The target is putative DNA endonuclease VII.

Target sequence: MEQLQQLKSSEIKQVREDILKEQGGNCAICREEIDESSGASLDHQHMLKRETIGEDGAGLVRGVLCRQCNVMEGKIWNNMGRYIQPEDVAERIKWLERLISYYKKDNYNLIHPNEKPSEPKVSKKNYNKLKRLYNKDVELGTKKRKMPEYPKSGKMTIGLLSLFEEYEIPPYNDSDLKK

Starting binder sequence: GPSRSEREREERLEDLRRRIRFLRRMIRRVDRNIEEIRNSGGNKNVREYDIQYFEQLRAFLEKRLFDLMEEYYKVKQ

Modelled complex:
Amino acid sequence: MEQLQQLKSSEIKQVREDILKEQGGNCAICREEIDESSGASLDHQHMLKRETIGEDGAGLVRGVLCRQCNVMEGKIWNNMGRYIQPEDVAERIKWLERLISYYKKDNYNLIHPNEKPSEPKVSKKNYNKLKRLYNKDVELGTKKRKMPEYPKSGKMTIGLLSLFEEYEIPPYNDSDLKK
Amino acid sequence: GPSRSEREREERLEDLRRRIRFLRRMIRRVDRNIEEIRNSGGNKNVREYDIQYFEQLRAFLEKRLFDLMEEYYKVKQ
């Protein structure tokens, strides 16, 4: 029967490297290769006040995670404690299994009113064509003002629409008009 | 021959007519897309959702068209 061992702080780096090697160099959750710039985390199951060390995984090392998975796992675990307040690890797991099942079920054929259709956006391709023609006219002196910038939101303005009218360039993509 | 101010007025009217024709063409393209979606197969609710995109575009172009027509009428008088 193997005894539990508590790691010394000086052993963390080597154990993390050994476990990562066992995992094929990949994060234990997302299975992506752990990037040298991101670093790796030696993850463990945090004990709750009523738990006994080693029982149901309490306090024990779980594996090596990339930074993103480590942060996300911590957020899920801690917020489950805050909002769901599961009695133990088994109930934590059951809730997660139910959440997965919830995501996998067929949704209702009802579109929520907050899902509004996208607003039409000015064609970037056609804006660039307009800009090229307009700038030639600026060089010739027939246009005095600087070409308006492409709108930050992509939403048409009256001034820009007037230029599309003047140069007879469609302001919206053909693909948007065919959708 | 016509005076300078009459020539300028006629040039403005011709410009407005051209812009109005352009916007009418754009609205017809939008209307064709809406009709194609209405006549497509599949889920009715998806079709109605997709049509809303083009209805927003149509409403915007119509507002501009109305404003140009109003200006044309004022200049022509």
């Amino acid at each position: 029967m193997e005894q539990l061992q508590q790691l010394k702080s000086s052993e963390i780096k080597q154990v993390r490297e050994d476990i990562l090697k066992e995992q094929g160099g990949n994060c234990a959750i997302c299975r992506e290769e752990i990037d040298e710039s991101s670093g790796a985390s030696l993850d463990h199951q945090h004990m709750l006040k009523r738990e006994t060390i080693g029982e149901d995984g309490a306090g024990l090392v779980r594996g090596v995670l990339c930074r993103q998975c480590n942060v996300m796992e911590g957020k899920i675990w801690n917020n489950m404690g805050r909002y769901i307040q599961p009695e133990d690890v088994a109930e934590r797991i059951k809730w997660l299994e139910r959440l997965i099942s919830y995501y996998k079920k067929d949704n209702y054929n009802l579109i929520h009113p907050n899902e509004k259709p996208s607003e039409p956006k000015v064609s970037k391709k056609n804006y660039n064509k307009l800009k090229r023609l307009y700038n030639k006219d600026v060089e010739l002196g027939t246009k005095k003002r600087k070409m308006p910038e492409y709108p930050k939101s992509g939403k048409m303005t009256i001034g820009l629409l007037s230029l599309f009218e003047e140069y007879e360039i469609p302001p919206y993509n053909d693909s948007d008009l065919k959708k | 021959g016509p005076s300078r101010s009459e020539r300028e007025r006629e040039e403005r009217l011709e410009d407005l007519r051209r812009r109005i024709r352009f916007l009418r063409r754009m609205i017809r393209r939008v209307d064709r897309n809406i009709e194609e979606i209405r006549n497509s197969g599949g889920n009715k609710n998806v079709r109605e959702y997709d049509i809303q995109y083009f209805e927003q575009l149509r409403a915007f172009l119509e507002k501009r068209l109305f404003d140009l027509m109003e200006e044309y009428y004022k200049v022509k008088q």

Every structure and binding outcome described here is computed rather than measured.

## Variant 1

How does the starting binder respond to p.Arg19Lys, p.Asn33Val, p.Tyr53Arg and p.Gln56Phe?

Prediction: Computed binding goes down sharply. In the starting binder's first helix, Arg19 forms salt bridges with target Glu165 and Glu166, while Asn33 hydrogen-bonds to the target backbone at Leu177 and Lys178. In its second helix, Tyr53 and Gln56 rest against target Pro120. The variant cannot be placed reliably, so its contacts are unknown. The starting binder remains the working design.

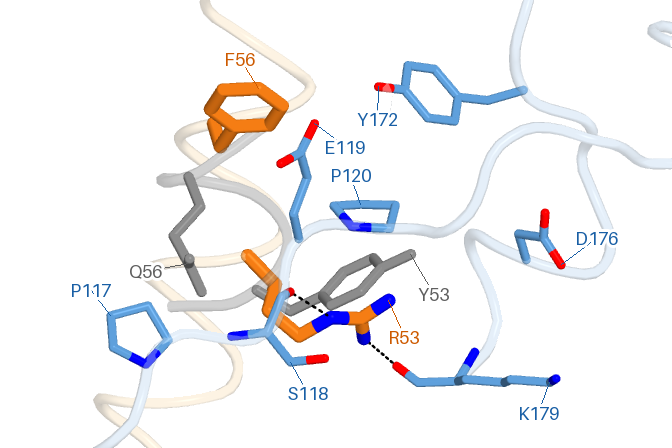
The substitutions p.Tyr53Arg and p.Gln56Phe near target Pro117 to Pro120, with old side chains gray, new ones orange and target residues blue. In every panel, a dashed line is a polar contact in that particular model; the text follows the consensus of the predictions, so the two can differ.

## Variant 2

What happens when p.Tyr53Arg is paired with p.Met26Phe?

Prediction: Computed binding goes up, and both substitutions enter the working design. In the binder's first helix, Met26 touches only target Pro170, whereas Phe26 lies against Pro171, Tyr172 and Leu177. Binder Arg53 trades tyrosine's contact with target Pro120 for Pro117 and adds a hydrogen bond to the Ser118 backbone. An aromatic ring plausibly suits the nonpolar patch, and arginine readily bonds to backbone oxygens, but neither substitution can be credited alone.

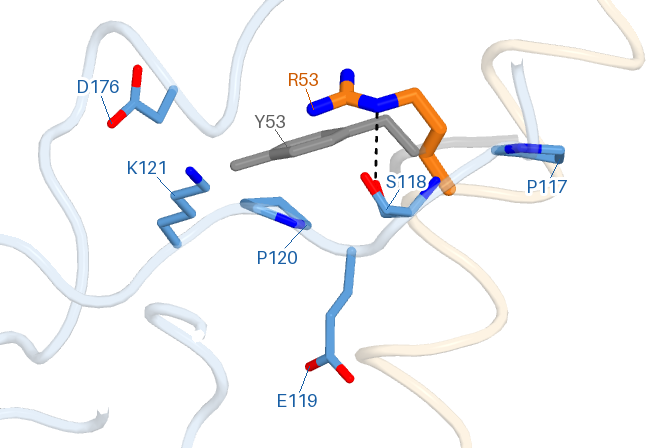
The substitution p.Tyr53Arg beside target Pro117, Ser118 and Pro120.

## Variant 3

What do p.Arg53Ile and p.Arg64Tyr, both in the second helix, do?

Prediction: They send computed binding far down and are discarded. Isoleucine's side chain cannot reproduce the hydrogen bond from binder Arg53 to target Ser118, and tyrosine lacks the charge that pairs binder Arg64 with target Glu165. Either loss could matter, though no dependable model of the complex emerges.

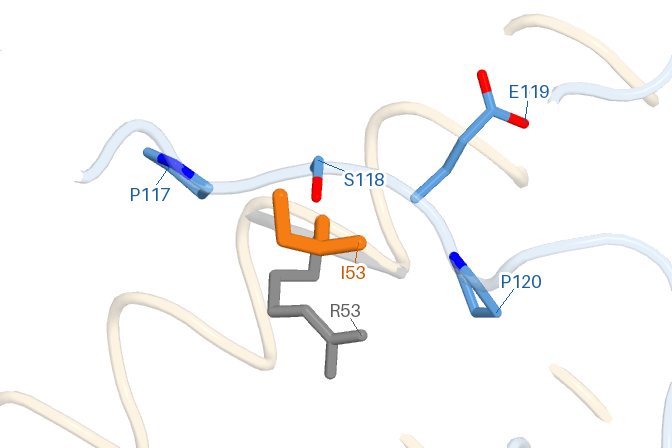
The substitution p.Arg53Ile, overlaid on the working design's pose, near target Pro117 to Pro120.

## Variant 4

Which way does computed binding move with p.Gln56Arg and p.Arg64Glu?

Prediction: It goes down steeply, so the working design stands. Binder Arg56 keeps glutamine's hydrogen bond to the target Pro117 backbone and adds packing nearby. Binder Glu64, however, loses arginine's contacts with target Leu161 and Glu165 and only grazes Ile158. Binder Arg19 also loses its salt bridge to target Glu166. A negative charge at position 64 probably suits this acidic target helix poorly.

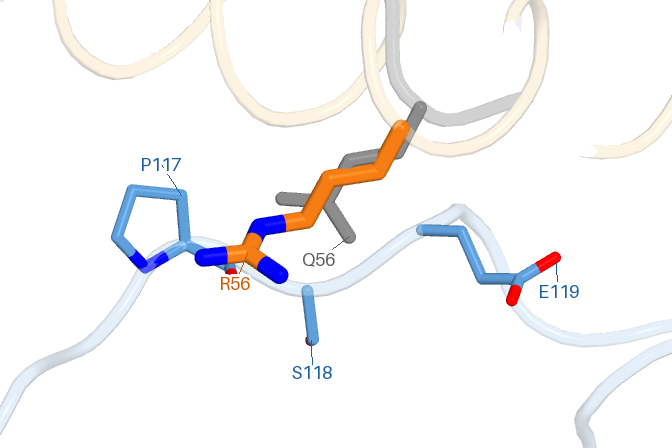
The substitution p.Gln56Arg with target Pro117, Ser118 and Glu119.

## Variant 5

How do p.Asn33Asp, p.Ile37Gln, p.Arg53Ser and p.Arg64Phe fare together?

Prediction: Computed binding goes down a long way, and none is kept. In the working design's first helix, Asn33 hydrogen-bonds to the target Leu177 backbone and Ile37 touches target Lys179. Aspartate lacks asparagine's hydrogen-bond donor, while the second helix gives up two interface arginines. Without a trustworthy complex, these remain only possible causes.

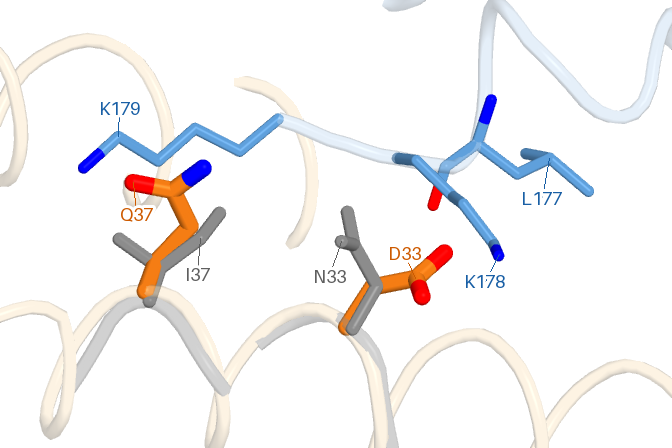
The substitutions p.Asn33Asp and p.Ile37Gln, overlaid on the working design's pose, near target Leu177, Lys178 and Lys179.

## Variant 6

What follows from p.Phe22Ala with p.Arg53Lys?

Prediction: The pair drives computed binding sharply down and is dropped. Phe22, in the binder's first helix, covers target Phe164, Glu165, Glu168, Ile169 and Pro171; alanine merely brushes Glu165. Binder Lys53 still lies against target Pro117 and Ser118 but loses the backbone hydrogen bond. Positive charge alone may be insufficient at position 53, although the two effects are not separated.

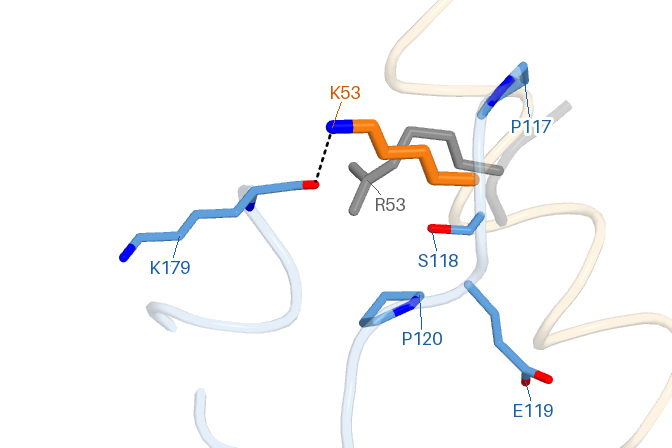
The substitution p.Arg53Lys near target Pro117, Ser118 and Lys179.

## Variant 7

What is the effect of two charge-preserving substitutions, p.Arg19Lys and p.Arg53Lys?

Prediction: Computed binding goes down markedly, and both arginines stay. In the working design, Arg19 bonds to target Ser162, Glu165 and Glu166, and Arg53 to the target Ser118 backbone. The variant's placement is uncertain, but sharing Lys53 with variant 6 casts suspicion on that residue, which offers fewer hydrogen-bond donors than arginine.

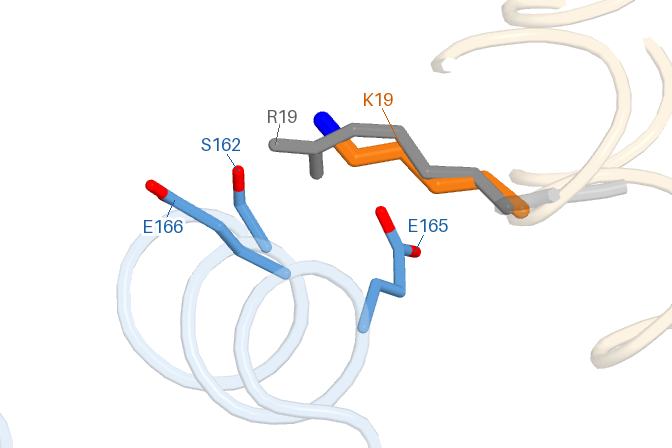
The substitution p.Arg19Lys, overlaid on the working design's pose, beside target Ser162, Glu165 and Glu166.

## Variant 8

Where do p.Phe22Leu, p.Ile37Asp, p.Tyr49Asp and p.Gln52Glu take computed binding?

Prediction: It goes far down, leaving the working design as it is. Tyr49, in the binder's second helix, normally lies along target Ile111 and Glu115 to Pro117, with binder Gln52 also touching Pro117. Aspartate is probably too short to cover that loop, and the added acids may be unwelcome on a glutamate-rich surface. No reliable complex is available to check either idea.

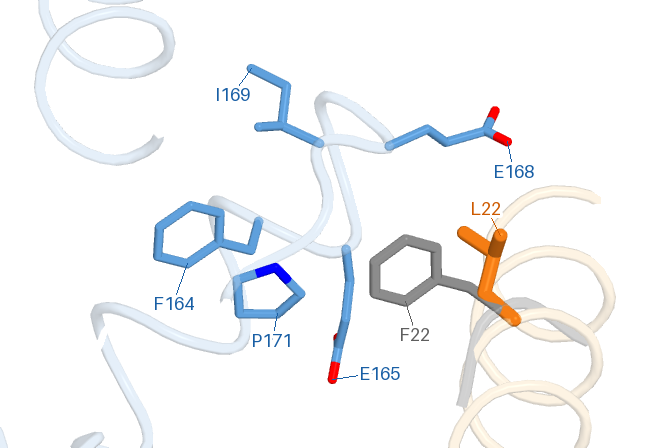
The substitution p.Phe22Leu, overlaid on the working design's pose, near target Phe164, Ile169 and Pro171.

## Variant 9

How does the working design respond to p.Phe26Glu and p.Gln52Leu?

Prediction: Computed binding holds about level, and neither is adopted. Binder Glu26 keeps contact with target Pro171 but loses Tyr172 and Leu177, while binder Leu52 touches target Pro117 as glutamine does. The reduced packing does not explain the steady result, which suggests that a ring at position 26 is not essential.

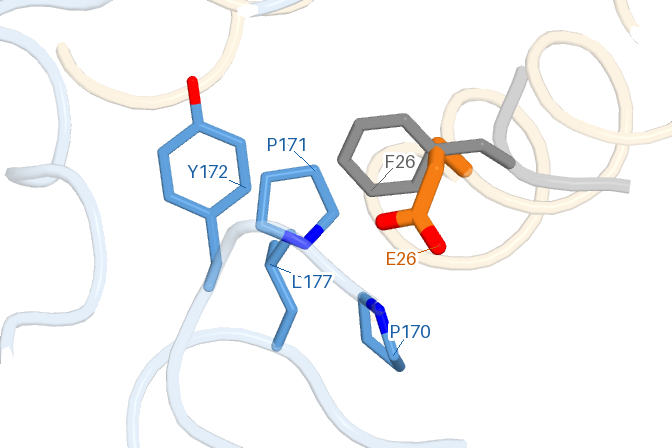
The substitution p.Phe26Glu with target Pro170, Pro171, Tyr172 and Leu177.

## Variant 10

What comes of p.Leu23Tyr, p.Phe26Gln, p.Gln56Trp and p.Phe60Asn?

Prediction: Computed binding goes down heavily, and the set is rejected. In the working design, Leu23 in the first helix and Phe60 in the second both touch target Leu161, with Phe60 also covering Met156 to Ile158. Small, polar asparagine may leave that patch exposed, and the larger residues at 23 and 56 may crowd the interface. The modelled complex is too uncertain to tell.

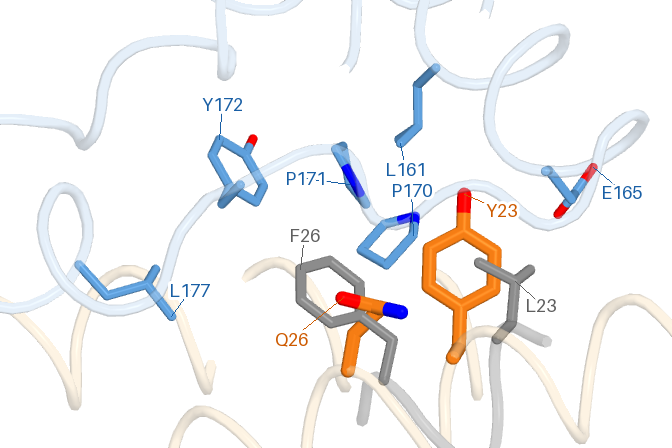
The substitutions p.Phe26Gln and p.Leu23Tyr near target Leu161, Glu165 and Pro171.

## Variant 11

What results from p.Arg19Phe, p.Phe26Tyr, p.Ile37Leu and p.Arg53Leu?

Prediction: Together they push computed binding far down, so none carries forward. Nonpolar side chains cannot replace binder Arg19's salt bridges to target Glu165 and Glu166, or binder Arg53's hydrogen bond to target Ser118. Those losses are plausible causes, but the variant has no convincing placement to inspect.

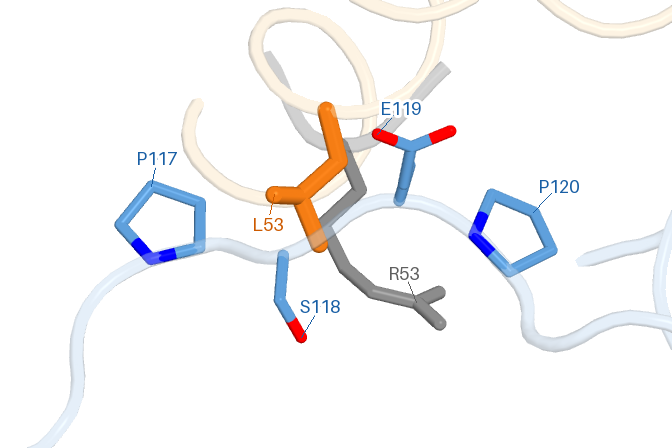
The substitution p.Arg53Leu, overlaid on the working design's pose, near target Pro117 to Pro120.

## Variant 12

How do p.Ile37Pro and p.Arg64Lys affect computed binding?

Prediction: It goes down greatly, and the working design is unchanged. Proline may distort the binder's first helix where Ile37 meets target Lys179. Lysine keeps binder Arg64's charge but may not match its reach toward target Leu161 and Glu165. With no credible bound arrangement, the cause stays open.

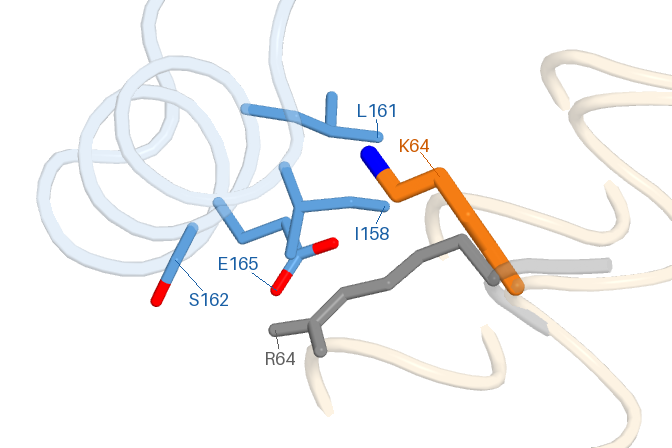
The substitution p.Arg64Lys, overlaid on the working design's pose, near target Ile158, Leu161, Ser162 and Glu165.

## Variant 13

What happens with p.Arg19Lys, p.Phe22Ala, p.Asp50Lys and p.Phe54Leu?

Prediction: Computed binding goes up, and all four join the working design. In the binder's second helix, Asp50 hardly reaches target Lys179, whereas Lys50 lies against Lys178 and Lys179 and hydrogen-bonds to the Lys178 backbone. Binder Leu54 keeps contact with target Leu177 but gives up Pro120. Binder Lys19 loses arginine's salt bridges while retaining a hydrogen bond to target Ser162, and binder Ala22 touches only target Glu165 and Glu168.

Lys19 and Ala22 each appear earlier in variants that fall sharply, both times alongside Lys53, so context seems to matter. Lys50's longer reach may contribute to the gain, but no substitution is isolated.

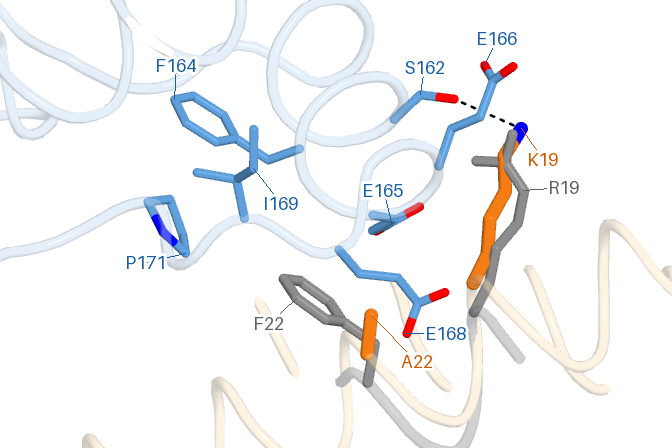
The substitutions p.Arg19Lys and p.Phe22Ala near target Ser162, Glu165, Glu166 and Glu168.

## Variant 14

What do p.Ala22Thr, p.Phe26Tyr, p.Glu36Tyr and p.Arg64Thr do to this working design?

Prediction: They bring computed binding down sharply and are set aside. Binder Arg64 touches target Ile158 and Leu161 and bonds to Ser162 and Glu165; threonine, probably too short, makes no lasting contact. Binder Tyr26 retains only target Leu161 and Pro171 from phenylalanine's broader patch. Tyr36, in the binder's first helix, still touches target Lys178 but loses glutamate's salt bridge.

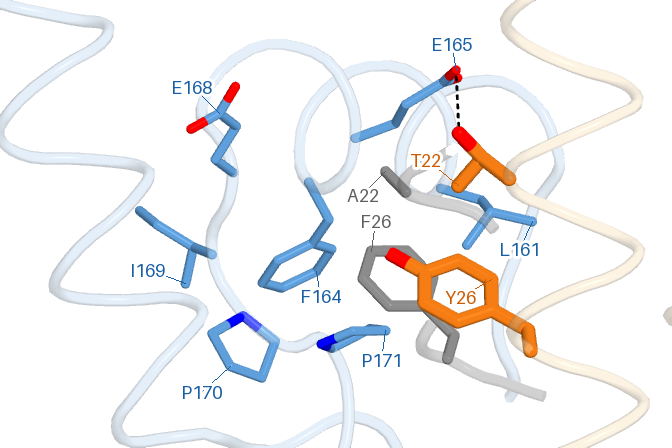
The substitutions p.Phe26Tyr and p.Ala22Thr near target Leu161, Glu165 and Pro171.

## Variant 15

How does a variant with p.Lys19His, p.Arg29Lys, p.Ile37Gln and p.Asn43His compare?

Prediction: Its computed binding goes down steeply, and it is not kept. Binder His19 still meets target Ser162, Glu165 and Glu166, and binder Lys29 preserves the first helix's salt bridge to target Asp174. Binder Gln37 loses isoleucine's contact with target Lys178, while His43, in the binder's loop, loses a faint touch on target Asn109. These modest changes do not readily explain so large a fall.

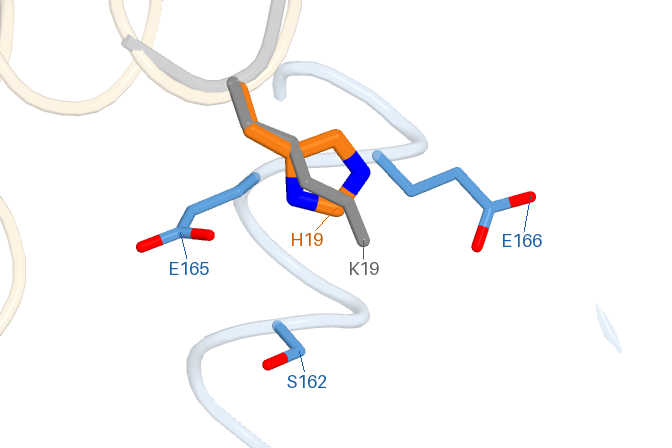
The substitution p.Lys19His beside target Ser162, Glu165 and Glu166, with the old binder overlaid on the new pose.

## Variant 16

What is the outcome of p.Asp15Met, p.Arg21Ser, p.Val30Asn and p.Leu54Ser?

Prediction: Computed binding goes down, so the working design stays. In the binder's first helix, Met15 replaces a like-charge encounter with target Glu166 by packing, while positions 21 and 30 make little or no contact either way. Binder Ser54 only skims target Leu177, and binder Asn33 loses its packing there. Poorer coverage of that nonpolar leucine may outweigh the relief from repulsion.

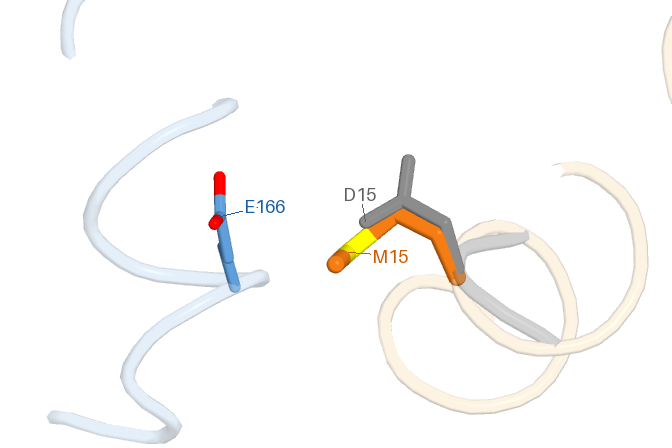
The substitution p.Asp15Met beside target Glu166, with the old binder overlaid on the new pose.

## Variant 17

Where do p.Arg29Gln, p.Asn43Ser, p.Gln52Leu and p.Glu62Gln leave computed binding?

Prediction: It is essentially unchanged, and none is adopted. Binder Gln29 exchanges the salt bridge to target Asp174 for hydrogen bonds to Asp174 and the Tyr172 backbone, plus contact with Leu177, which may be an even trade. Binder Leu52 maintains contact with target Pro117, and binder positions 43 and 62 contribute little contact before or after.

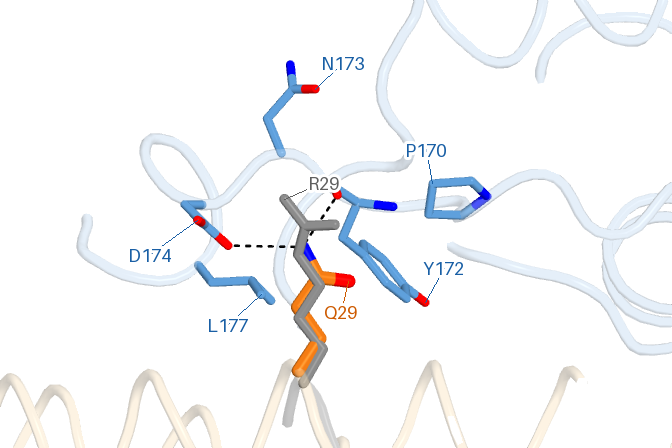
The substitution p.Arg29Gln near target Tyr172, Asp174 and Leu177.

## The resulting design

The best design overall is variant 13, whose computed binding is far above the starting binder's and whose interface is confidently predicted. It carries p.Arg19Lys, p.Phe22Ala, p.Met26Phe, p.Asp50Lys, p.Tyr53Arg and p.Phe54Leu.

Final binder sequence: GPSRSEREREERLEDLRRKIRALRRFIRRVDRNIEEIRNSGGNKNVREYKIQRLEQLRAFLEKRLFDLMEEYYKVKQ

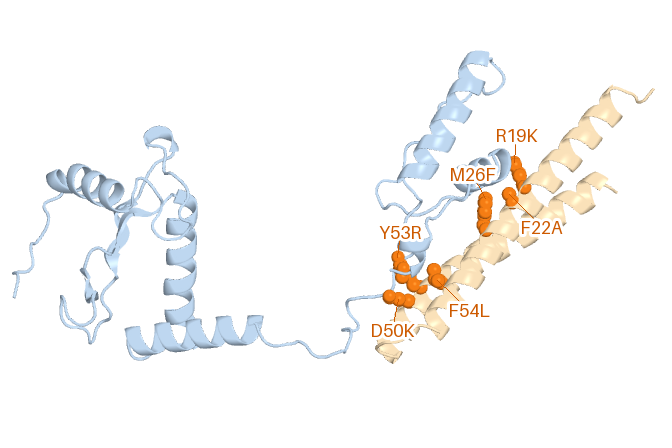
The whole final complex, with the target pale blue, the binder pale orange and side chains that differ from the start as orange spheres.

## What this target wants

The predictions favor arginine at binder positions 53 and 64. In the final design, Arg53 links the target backbone at Ser118, Asp176 and Lys179, while Arg64 combines packing with bonds to target Ser162 and Glu165. Every variant replacing either arginine, even with lysine, sharply lowers computed binding, though always alongside other substitutions.

They also favor nonpolar or aromatic coverage: binder Tyr49 on target Ile111 and Pro117, Leu54 on target Leu177, Leu57 on target Pro120 and Tyr172, and Phe26 and Phe60 around target Leu161. Binder Asn33, Glu36, Ile37 and Lys50 surround target Lys178 with hydrogen bonds, opposite charge and packing. Binder positions 19, 22, 26, 29 and 52 accept alternatives in some combinations.

The predictions argue against an acid at binder position 64, small polar residues at 49, 54 or 60, bulkier residues at 56, and replacing Ile37. Each caution is an inference from substitutions made together.